# Substitutions in an antibody Fv against a PARP-type domain-containing protein

The target was a PARP-type domain-containing protein: MTEKRLWIALVTFERRDEKQHMLPEWAHGACGWMVAVAQDEEAARGLLVRDVESQGFRVLAIEDEREVFGDDEIEEVDDHLAMNFRVIEPRKQTVWGTIHGYMGEGEA

The starting Fv, numbered sequentially along each chain, was: VH: QVQLQQPGADLVRPGVSVKLSCKASGYTSDFYLINWVKQRPGQGLEWIGMIRMSAGSTRLSQKFKDKATLTVDKSSSTAYMQLSSPTSEDSAVYYCARSDITNTYFPYWGQGTLVTVSA VL: DIVLTQSPASLTVSLGQRATISCRASKSVNSSRYKYLEWYQQKPGQPPKLLIYRASNLQSGIPARFSGSGSRTDFTLTINPVEADDVATYYCQQNRNSIYTFGGGTKLEIK

Modelled complex:
Amino acid sequence: MTEKRLWIALVTFERRDEKQHMLPEWAHGACGWMVAVAQDEEAARGLLVRDVESQGFRVLAIEDEREVFGDDEIEEVDDHLAMNFRVIEPRKQTVWGTIHGYMGEGEA
Amino acid sequence: QVQLQQPGADLVRPGVSVKLSCKASGYTSDFYLINWVKQRPGQGLEWIGMIRMSAGSTRLSQKFKDKATLTVDKSSSTAYMQLSSPTSEDSAVYYCARSDITNTYFPYWGQGTLVTVSA
Amino acid sequence: DIVLTQSPASLTVSLGQRATISCRASKSVNSSRYKYLEWYQQKPGQPPKLLIYRASNLQSGIPARFSGSGSRTDFTLTINPVEADDVATYYCQQNRNSIYTFGGGTKLEIK
């Protein structure tokens, strides 16, 4: 039986490949909310890691992961993410929200 | 056409759990939700919670967390609500209503099941 | 967690007049995209019927004499002109953030 749940999580990641194209040159890494369609939390994490790493990044953290029931909950964290989800092809399992680049990953 | 079928009535003895059903038809999405709503005689509407039919995950209002258990049988497209330890306060009409991911309001309602908890 | 307070609890109007029903929320039901506030009509022995969704959108099949307005915490259902078929109880609902609530209801009667 196919179980499908919606998950959101805040994903923090950094450049792994110098030539990846999703971040401007000034950004060392980024964070952003994402959606995953998966049967449980572990499967959702795996999908998020796989997608982020396929883009030439290294995942640093996945935080605040939780199941959501509709786009009203998704837009609480990122309304762009909610809009992107509405146009997703039936077979796509992850959706990216707004990506917030940052310089350097450490704190003072 | 979307339809939600509920039994019209159920007579319940105090303390004996009862399981109400809501059979959904006419829907092809994987992510539709069945919501449960309580209405005591002469009283207003109370939202109990909702269940994702594709996976059985739930949200419940705080008031009903220890009273109601929501489940699904995906093969029959039937949602269930079990009332634990019924008392006279649980005598009410219980509606099921459908919502979606992007349409979180309720355009489709069942006819309601009248639950009477006898003393 | 969002409490909806409807007023009045009941009202009596003459046929052809305007009826106005208020719903006040304890917290904003707005998002950047939508106002998560609905209006339902319920007649005795029947399930609720959706009239207005997202504060101001008329559901298919509902007469244009029903309208909704408002934002954030203050919302209004207007019936103009009131017809005999409008004798019912009206409920507002908020459906923001997965925990939904209903207002206490407003009974409309014709004098």

All structures and effects on binding were computed, not measured, and reflect how a prediction model judged the interface.

## Mutant 1

Changing light-chain serine 31 to isoleucine and serine 98 to proline weakened predicted binding, so the starting design remained the running best. Ser31 had hydrogen-bonded to target Glu75, whereas the nonpolar Ile31 only rested against Glu75 and Glu76. Ser98 had hydrogen-bonded to target Glu73 and, through its backbone, to Asp72. Proline, which lacks a backbone NH, made no lasting contact. Either substitution could have been responsible.

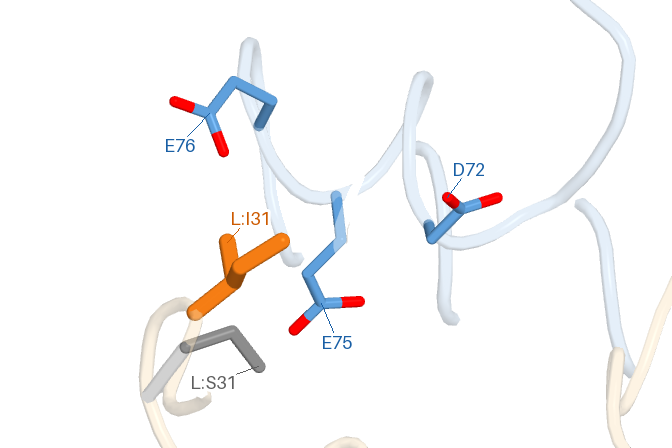
Light-chain serine 31 to isoleucine, with the old side chain gray, the new one orange and target Asp72, Glu75 and Glu76 blue. The close-ups each come from a single predicted structure, whose polar contacts are dashed; some don't hold up in repeat predictions, and the text doesn't count them.

## Mutant 2

Heavy-chain threonine 58 to aspartate left predicted binding about the same and was not kept. Both residues only grazed target Phe69, suggesting that this side chain contributed little.

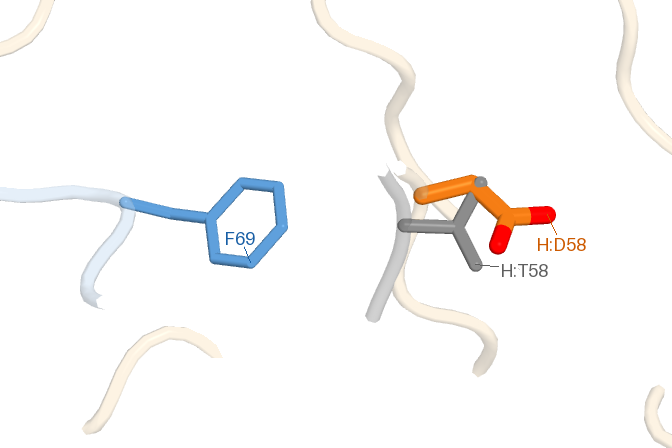
Heavy-chain threonine 58 to aspartate, beside target Phe69.

## Mutant 3

With light-chain serine 31 to phenylalanine and asparagine 97 to aspartate, the modelled interaction became much weaker, and the pair was discarded. Ser31 had hydrogen-bonded to target Glu75, and Asn97 to Asp72 and Glu76. The mutant could not be placed reliably on the target. A new carboxylate may have been repelled by these acids, although the bulky phenylalanine could also have contributed.

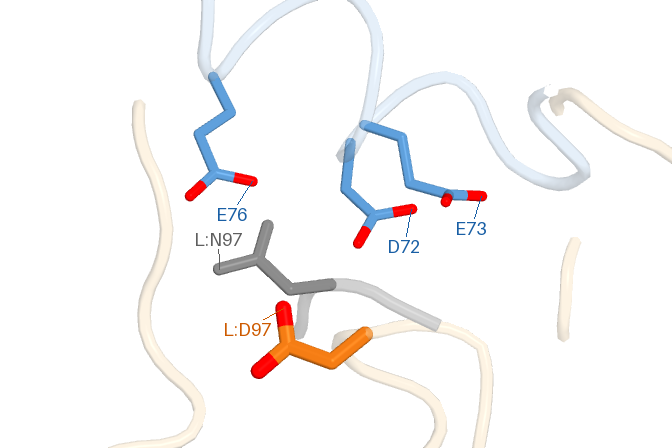
Light-chain asparagine 97 to aspartate, with target Asp72, Glu73 and Glu76.

## Mutant 4

Heavy-chain leucine 33 to aspartate made little difference to predicted binding, and leucine stayed. Leu33 had packed against target Phe69, which Asp33 scarcely reached. Heavy-chain Met50 and Arg59 also lay against that ring, perhaps making the leucine dispensable.

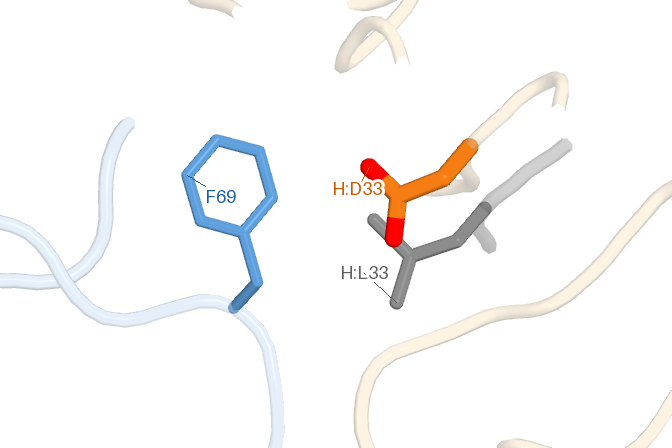
Heavy-chain leucine 33 to aspartate, beside target Phe69.

## Mutant 5

After heavy-chain aspartate 30 to tryptophan, the modelled interaction was essentially unchanged, and the substitution was not adopted. A salt bridge to target Lys4 gave way to packing against Lys4, Leu6 and Val37. The added nonpolar contact may have roughly repaid the lost charge pair.

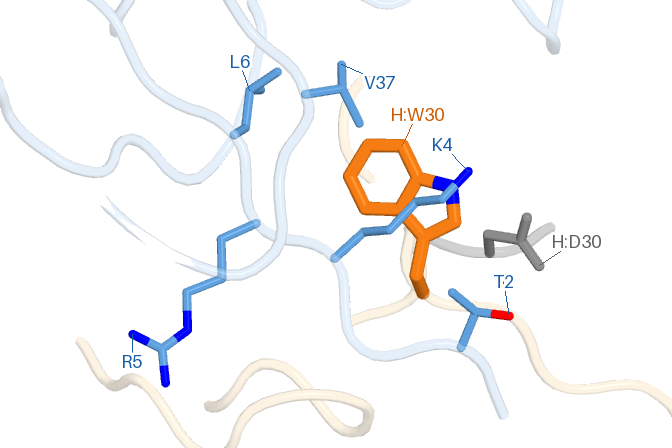
Heavy-chain aspartate 30 to tryptophan, with target Lys4, Leu6 and Val37.

## Mutant 6

This mutant combined heavy-chain serine 57 to histidine, threonine 102 to isoleucine and threonine 104 to aspartate with light-chain asparagine 95 to leucine. Predicted binding was far weaker, and none was kept. Ser57 had hydrogen-bonded to target Glu67, and Thr102 had lain against Asp71 and Arg86, while Thr104 and Asn95 had only brushed target Asp72. With no dependable model of the new complex, the loss could not be traced to one substitution.

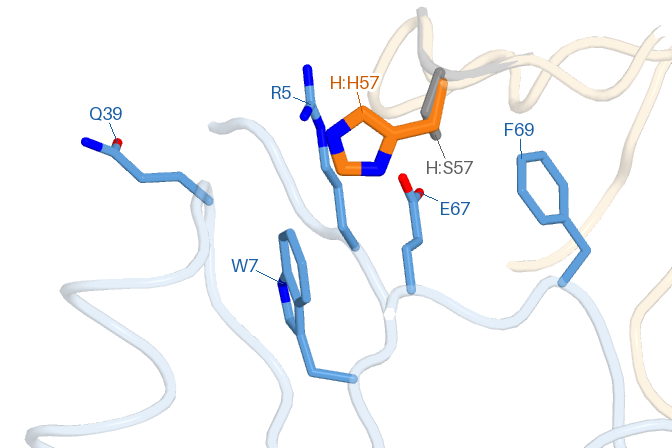
Heavy-chain serine 57 to histidine, overlaid on the earlier design's pose, with target Arg5, Glu67 and Phe69.

## Mutant 7

Light-chain serine 31 to arginine and tyrosine 36 to arginine strengthened predicted binding, giving a new running best. Both original residues had hydrogen-bonded to target Glu75. Arg36 preserved the tyrosine's packing against target Asp72 and added salt bridges to Asp71 and Glu75. Arg31 lay along target Glu75 and Glu76 and hydrogen-bonded to the latter's backbone.

Positive charge plausibly suited this acidic helix enough to outweigh the costs: Arg36 sat near target Arg86, and light-chain Arg33 lost its salt bridge to Glu75.

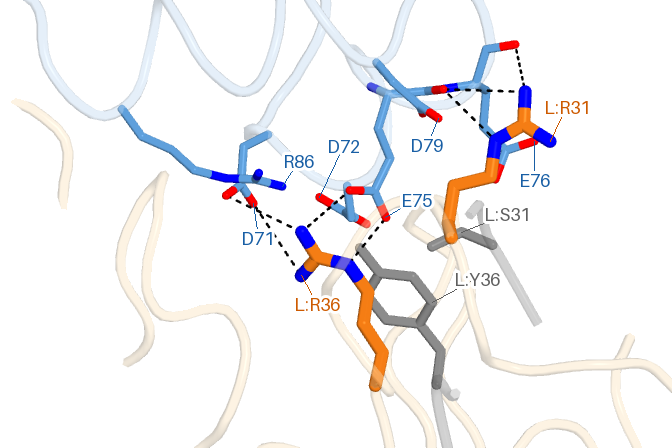
Light-chain tyrosine 36 to arginine and serine 31 to arginine, with target Asp71, Asp72, Glu75, Glu76 and Arg86.

## Mutant 8

Heavy-chain threonine 104 to lysine made the modelled interaction much weaker and was dropped. Thr104 had made only glancing contact with target Asp71 and Asp72. Lysine might have been expected to pair with them, yet no reliable binding arrangement emerged. The contacts did not explain this, though the long side chain may have lacked room.

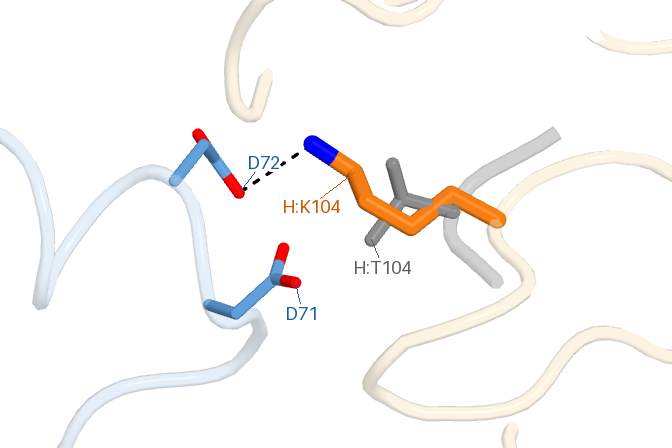
Heavy-chain threonine 104 to lysine, with target Asp71 and Asp72.

## Mutant 9

Heavy-chain serine 54 to asparagine and isoleucine 101 to leucine came together with light-chain arginine 31 to serine and asparagine 97 to leucine. The modelled interaction grew stronger, and all four entered the running best.

Leu101 retained the isoleucine's packing against target Leu6, Gly70 and Phe85 and its backbone hydrogen bond to Asp71, and now also packed against Asp71. Leu97 kept a backbone hydrogen bond to target Asp72 and extended its packing from Glu76 to Asp72 and Glu73. The restored Ser31 regained its bond to target Glu75, while Asn54 lost the serine's bond to the backbone of target Lys4. Broader packing may have helped, since even acidic residues offer carbon surfaces, but no substitution was tested alone.

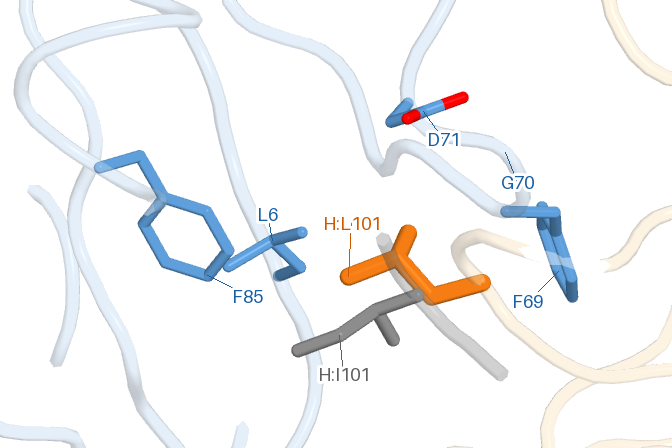
Heavy-chain isoleucine 101 to leucine, with target Leu6, Gly70, Asp71 and Phe85.

## Mutant 10

Pairing heavy-chain asparagine 54 to tyrosine with light-chain leucine 97 to histidine gave weaker predicted binding, so the running best stood. Position 54 stayed at the fringe, near target Glu3. His97 held neither the leucine's packing against target Asp72, Glu73 and Glu76 nor its backbone hydrogen bond. That loss was a plausible cause, although heavy-chain Asp30 also parted from target Lys4.

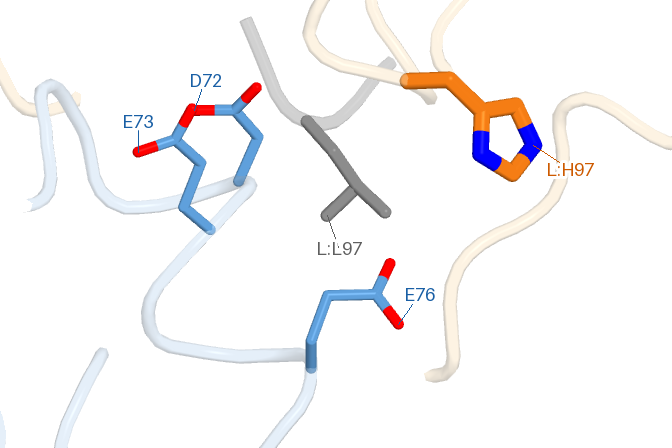
Light-chain leucine 97 to histidine, with target Asp72, Glu73 and Glu76.

## Mutant 11

The substitutions were heavy-chain threonine 102 to arginine and threonine 104 to histidine, plus light-chain serine 31 to aspartate and serine 32 to histidine. Predicted binding hardly moved, and none was carried forward.

Arg102, like the threonine, made only marginal contact. His104 gained packing against target Gly70 and Asp72, and His32 settled against Glu75 and Asp79, keeping the serine's hydrogen bond only to the latter. Asp31, however, exchanged a hydrogen bond for a negative charge near target Asp72 and Glu75, and light-chain Arg36 lost its salt bridges to both. Gains and losses may have cancelled.

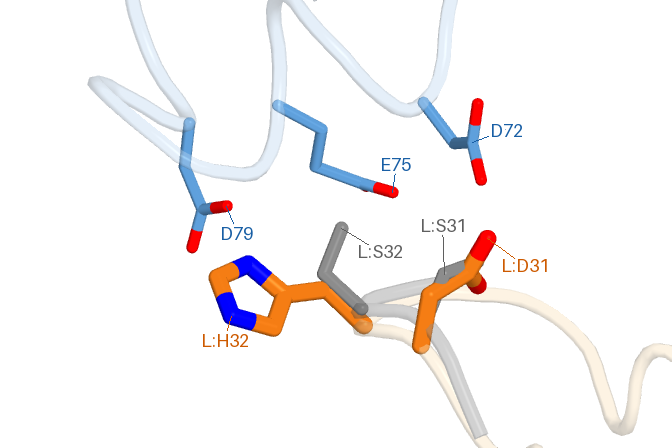
Light-chain serine 32 to histidine and serine 31 to aspartate, with target Asp72, Glu75 and Asp79.

## Mutant 12

Heavy-chain serine 57 to leucine weakened predicted binding sharply and was rejected. Ser57 had sat against target Arg5 and hydrogen-bonded to Glu67, whereas the mutant's placement was too uncertain to assign contacts. Leucine is larger and has no hydroxyl, so the site probably called for both small size and polarity.

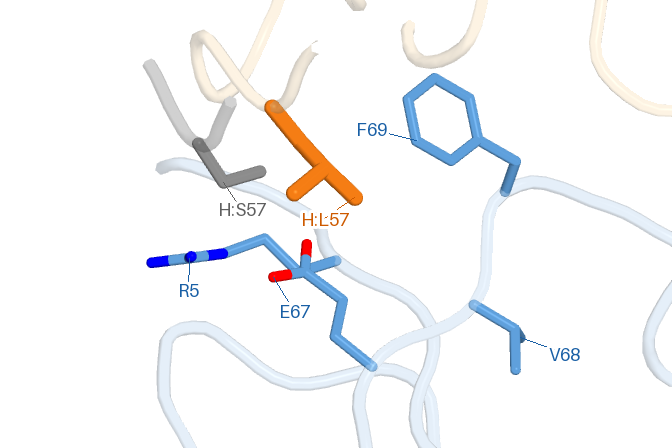
Heavy-chain serine 57 to leucine, with target Arg5, Glu67, Val68 and Phe69.

## Mutant 13

With light-chain serine 98 to alanine, the modelled interaction became stronger, and this mutant took over as the running best. Ser98 had hydrogen-bonded to target Glu73 and the Gly70 backbone, while Ala98 packed against target Phe69 instead. A buried hydroxyl must give up its bonds to water, so a methyl group beside the ring may have been the better trade.

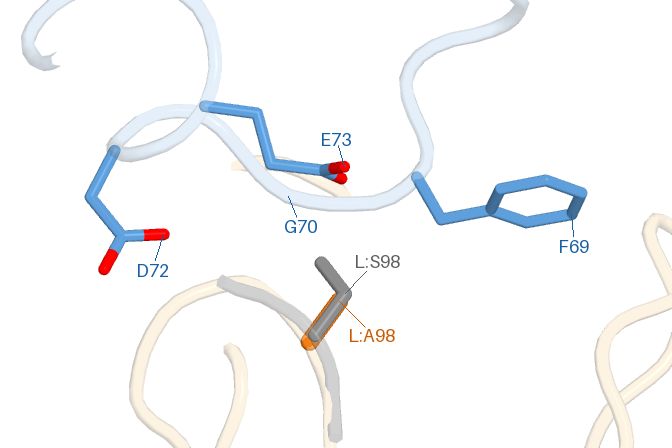
Light-chain serine 98 to alanine, with target Phe69, Gly70, Asp72 and Glu73.

## Mutant 14

Heavy-chain alanine 55 to glycine led to much weaker predicted binding, and alanine was retained. Packing against target Arg5 was replaced by a backbone hydrogen bond to it. Heavy-chain Arg52 also lost its packing against Arg5, and heavy-chain Lys74 its salt bridge to target Glu3, although heavy-chain Asn54 gained contacts with Glu3 and Lys4. These mixed changes hardly explained so large a loss, but glycine may also have loosened the loop.

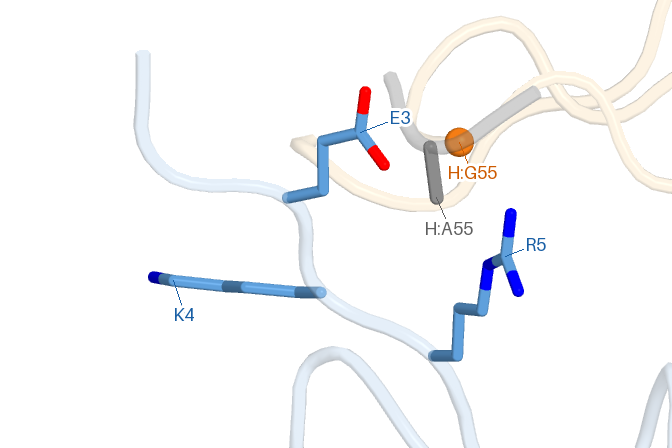
Heavy-chain alanine 55 to glycine, with target Glu3, Lys4 and Arg5.

## Mutant 15

Heavy-chain alanine 55 to leucine, serine 57 to asparagine and arginine 59 to lysine were joined by light-chain arginine 36 to lysine. The modelled interaction was far weaker, and the set was discarded. Leu55 still met target Arg5, while Asn57 kept the hydrogen bond to Glu67 but shifted its packing from Arg5 to Phe69. Lys59 lost the salt bridge to target Glu73, and Lys36 bridged to Asp72 but no longer to Asp71. Lysine may have lacked arginine's reach and broad bonding surface, though added bulk at 55 and 57 could also have mattered.

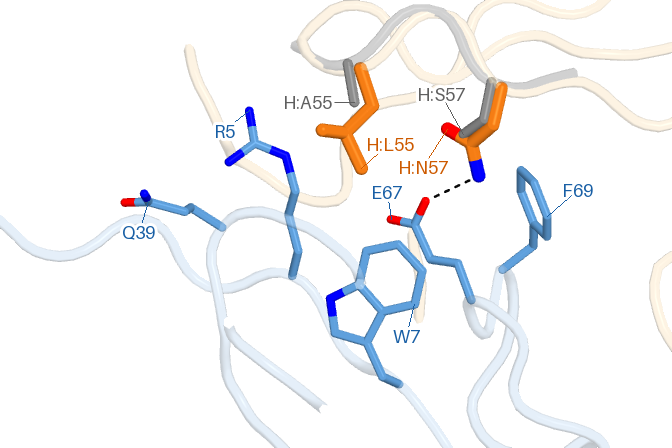
Heavy-chain serine 57 to asparagine and alanine 55 to leucine, with the old binder overlaid on the new pose beside target Arg5, Glu67 and Phe69.

## Mutant 16

Following heavy-chain aspartate 30 to glutamate and threonine 102 to tyrosine, predicted binding was weaker, and neither was kept. Glu30 preserved the packing and salt bridge with target Lys4. Tyr102 lay against target Asp71, Phe85 and Arg86, where threonine had only skimmed Asp71. These contacts did not account for the decline. The cost may have arisen elsewhere, as heavy-chain Phe31 and Arg52 lost their packing against target Arg5, and Arg52 its salt bridge to Glu67.

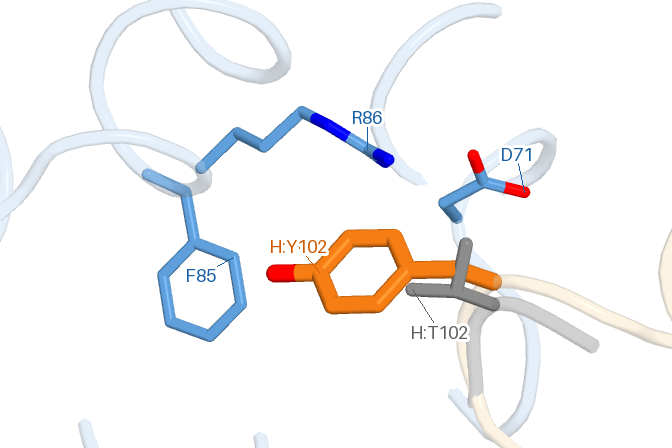
Heavy-chain threonine 102 to tyrosine, with target Asp71, Phe85 and Arg86.

## The final design and the target's preferences

Mutant 13 was the best overall, with far stronger predicted binding than the start and a confidently modelled interface. It carried heavy-chain serine 54 to asparagine and isoleucine 101 to leucine, and light-chain tyrosine 36 to arginine, asparagine 97 to leucine and serine 98 to alanine.

Its sequence was: VH: QVQLQQPGADLVRPGVSVKLSCKASGYTSDFYLINWVKQRPGQGLEWIGMIRMNAGSTRLSQKFKDKATLTVDKSSSTAYMQLSSPTSEDSAVYYCARSDLTNTYFPYWGQGTLVTVSA VL: DIVLTQSPASLTVSLGQRATISCRASKSVNSSRYKRLEWYQQKPGQPPKLLIYRASNLQSGIPARFSGSGSRTDFTLTINPVEADDVATYYCQQNRLAIYTFGGGTKLEIK

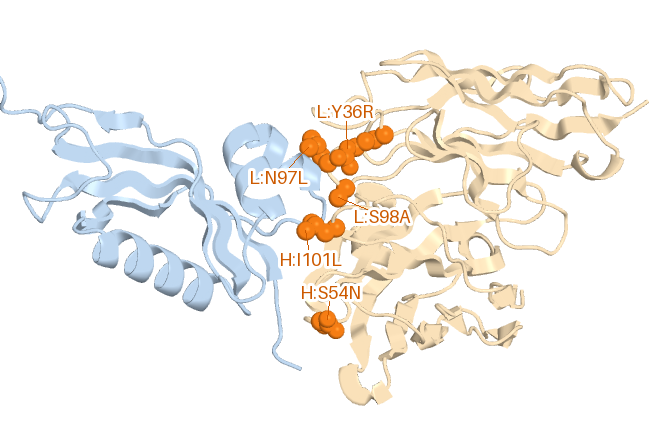
The final complex, with the target pale blue, the binder pale orange and side chains that differ from the start as orange spheres.

Opposite the target's acidic stretch from Asp71 to Asp79, the predictions favored designs with salt-bridging arginines at light-chain 36 and 96 and heavy-chain 59. They also favored nonpolar packing: light-chain Ala98 against target Phe69, light-chain Leu97 along the acidic helix, and heavy-chain Leu101 against target Leu6 and Phe85. Only the alanine's benefit was isolated. Near target Arg5 and Glu67, they favored keeping the small heavy-chain residues Ala55 and Ser57, whereas heavy-chain 30, 33 and 58 each tolerated a very different side chain.

The predictions argued most directly against glycine at heavy-chain 55, leucine at 57 and lysine at 104. Combined mutants also cast doubt on aspartate or histidine at light-chain 97, proline at 98, large nonpolar residues at 31, and lysine in place of the interface arginines. Neither extra positive charge nor extra contact was enough in itself to strengthen predicted binding.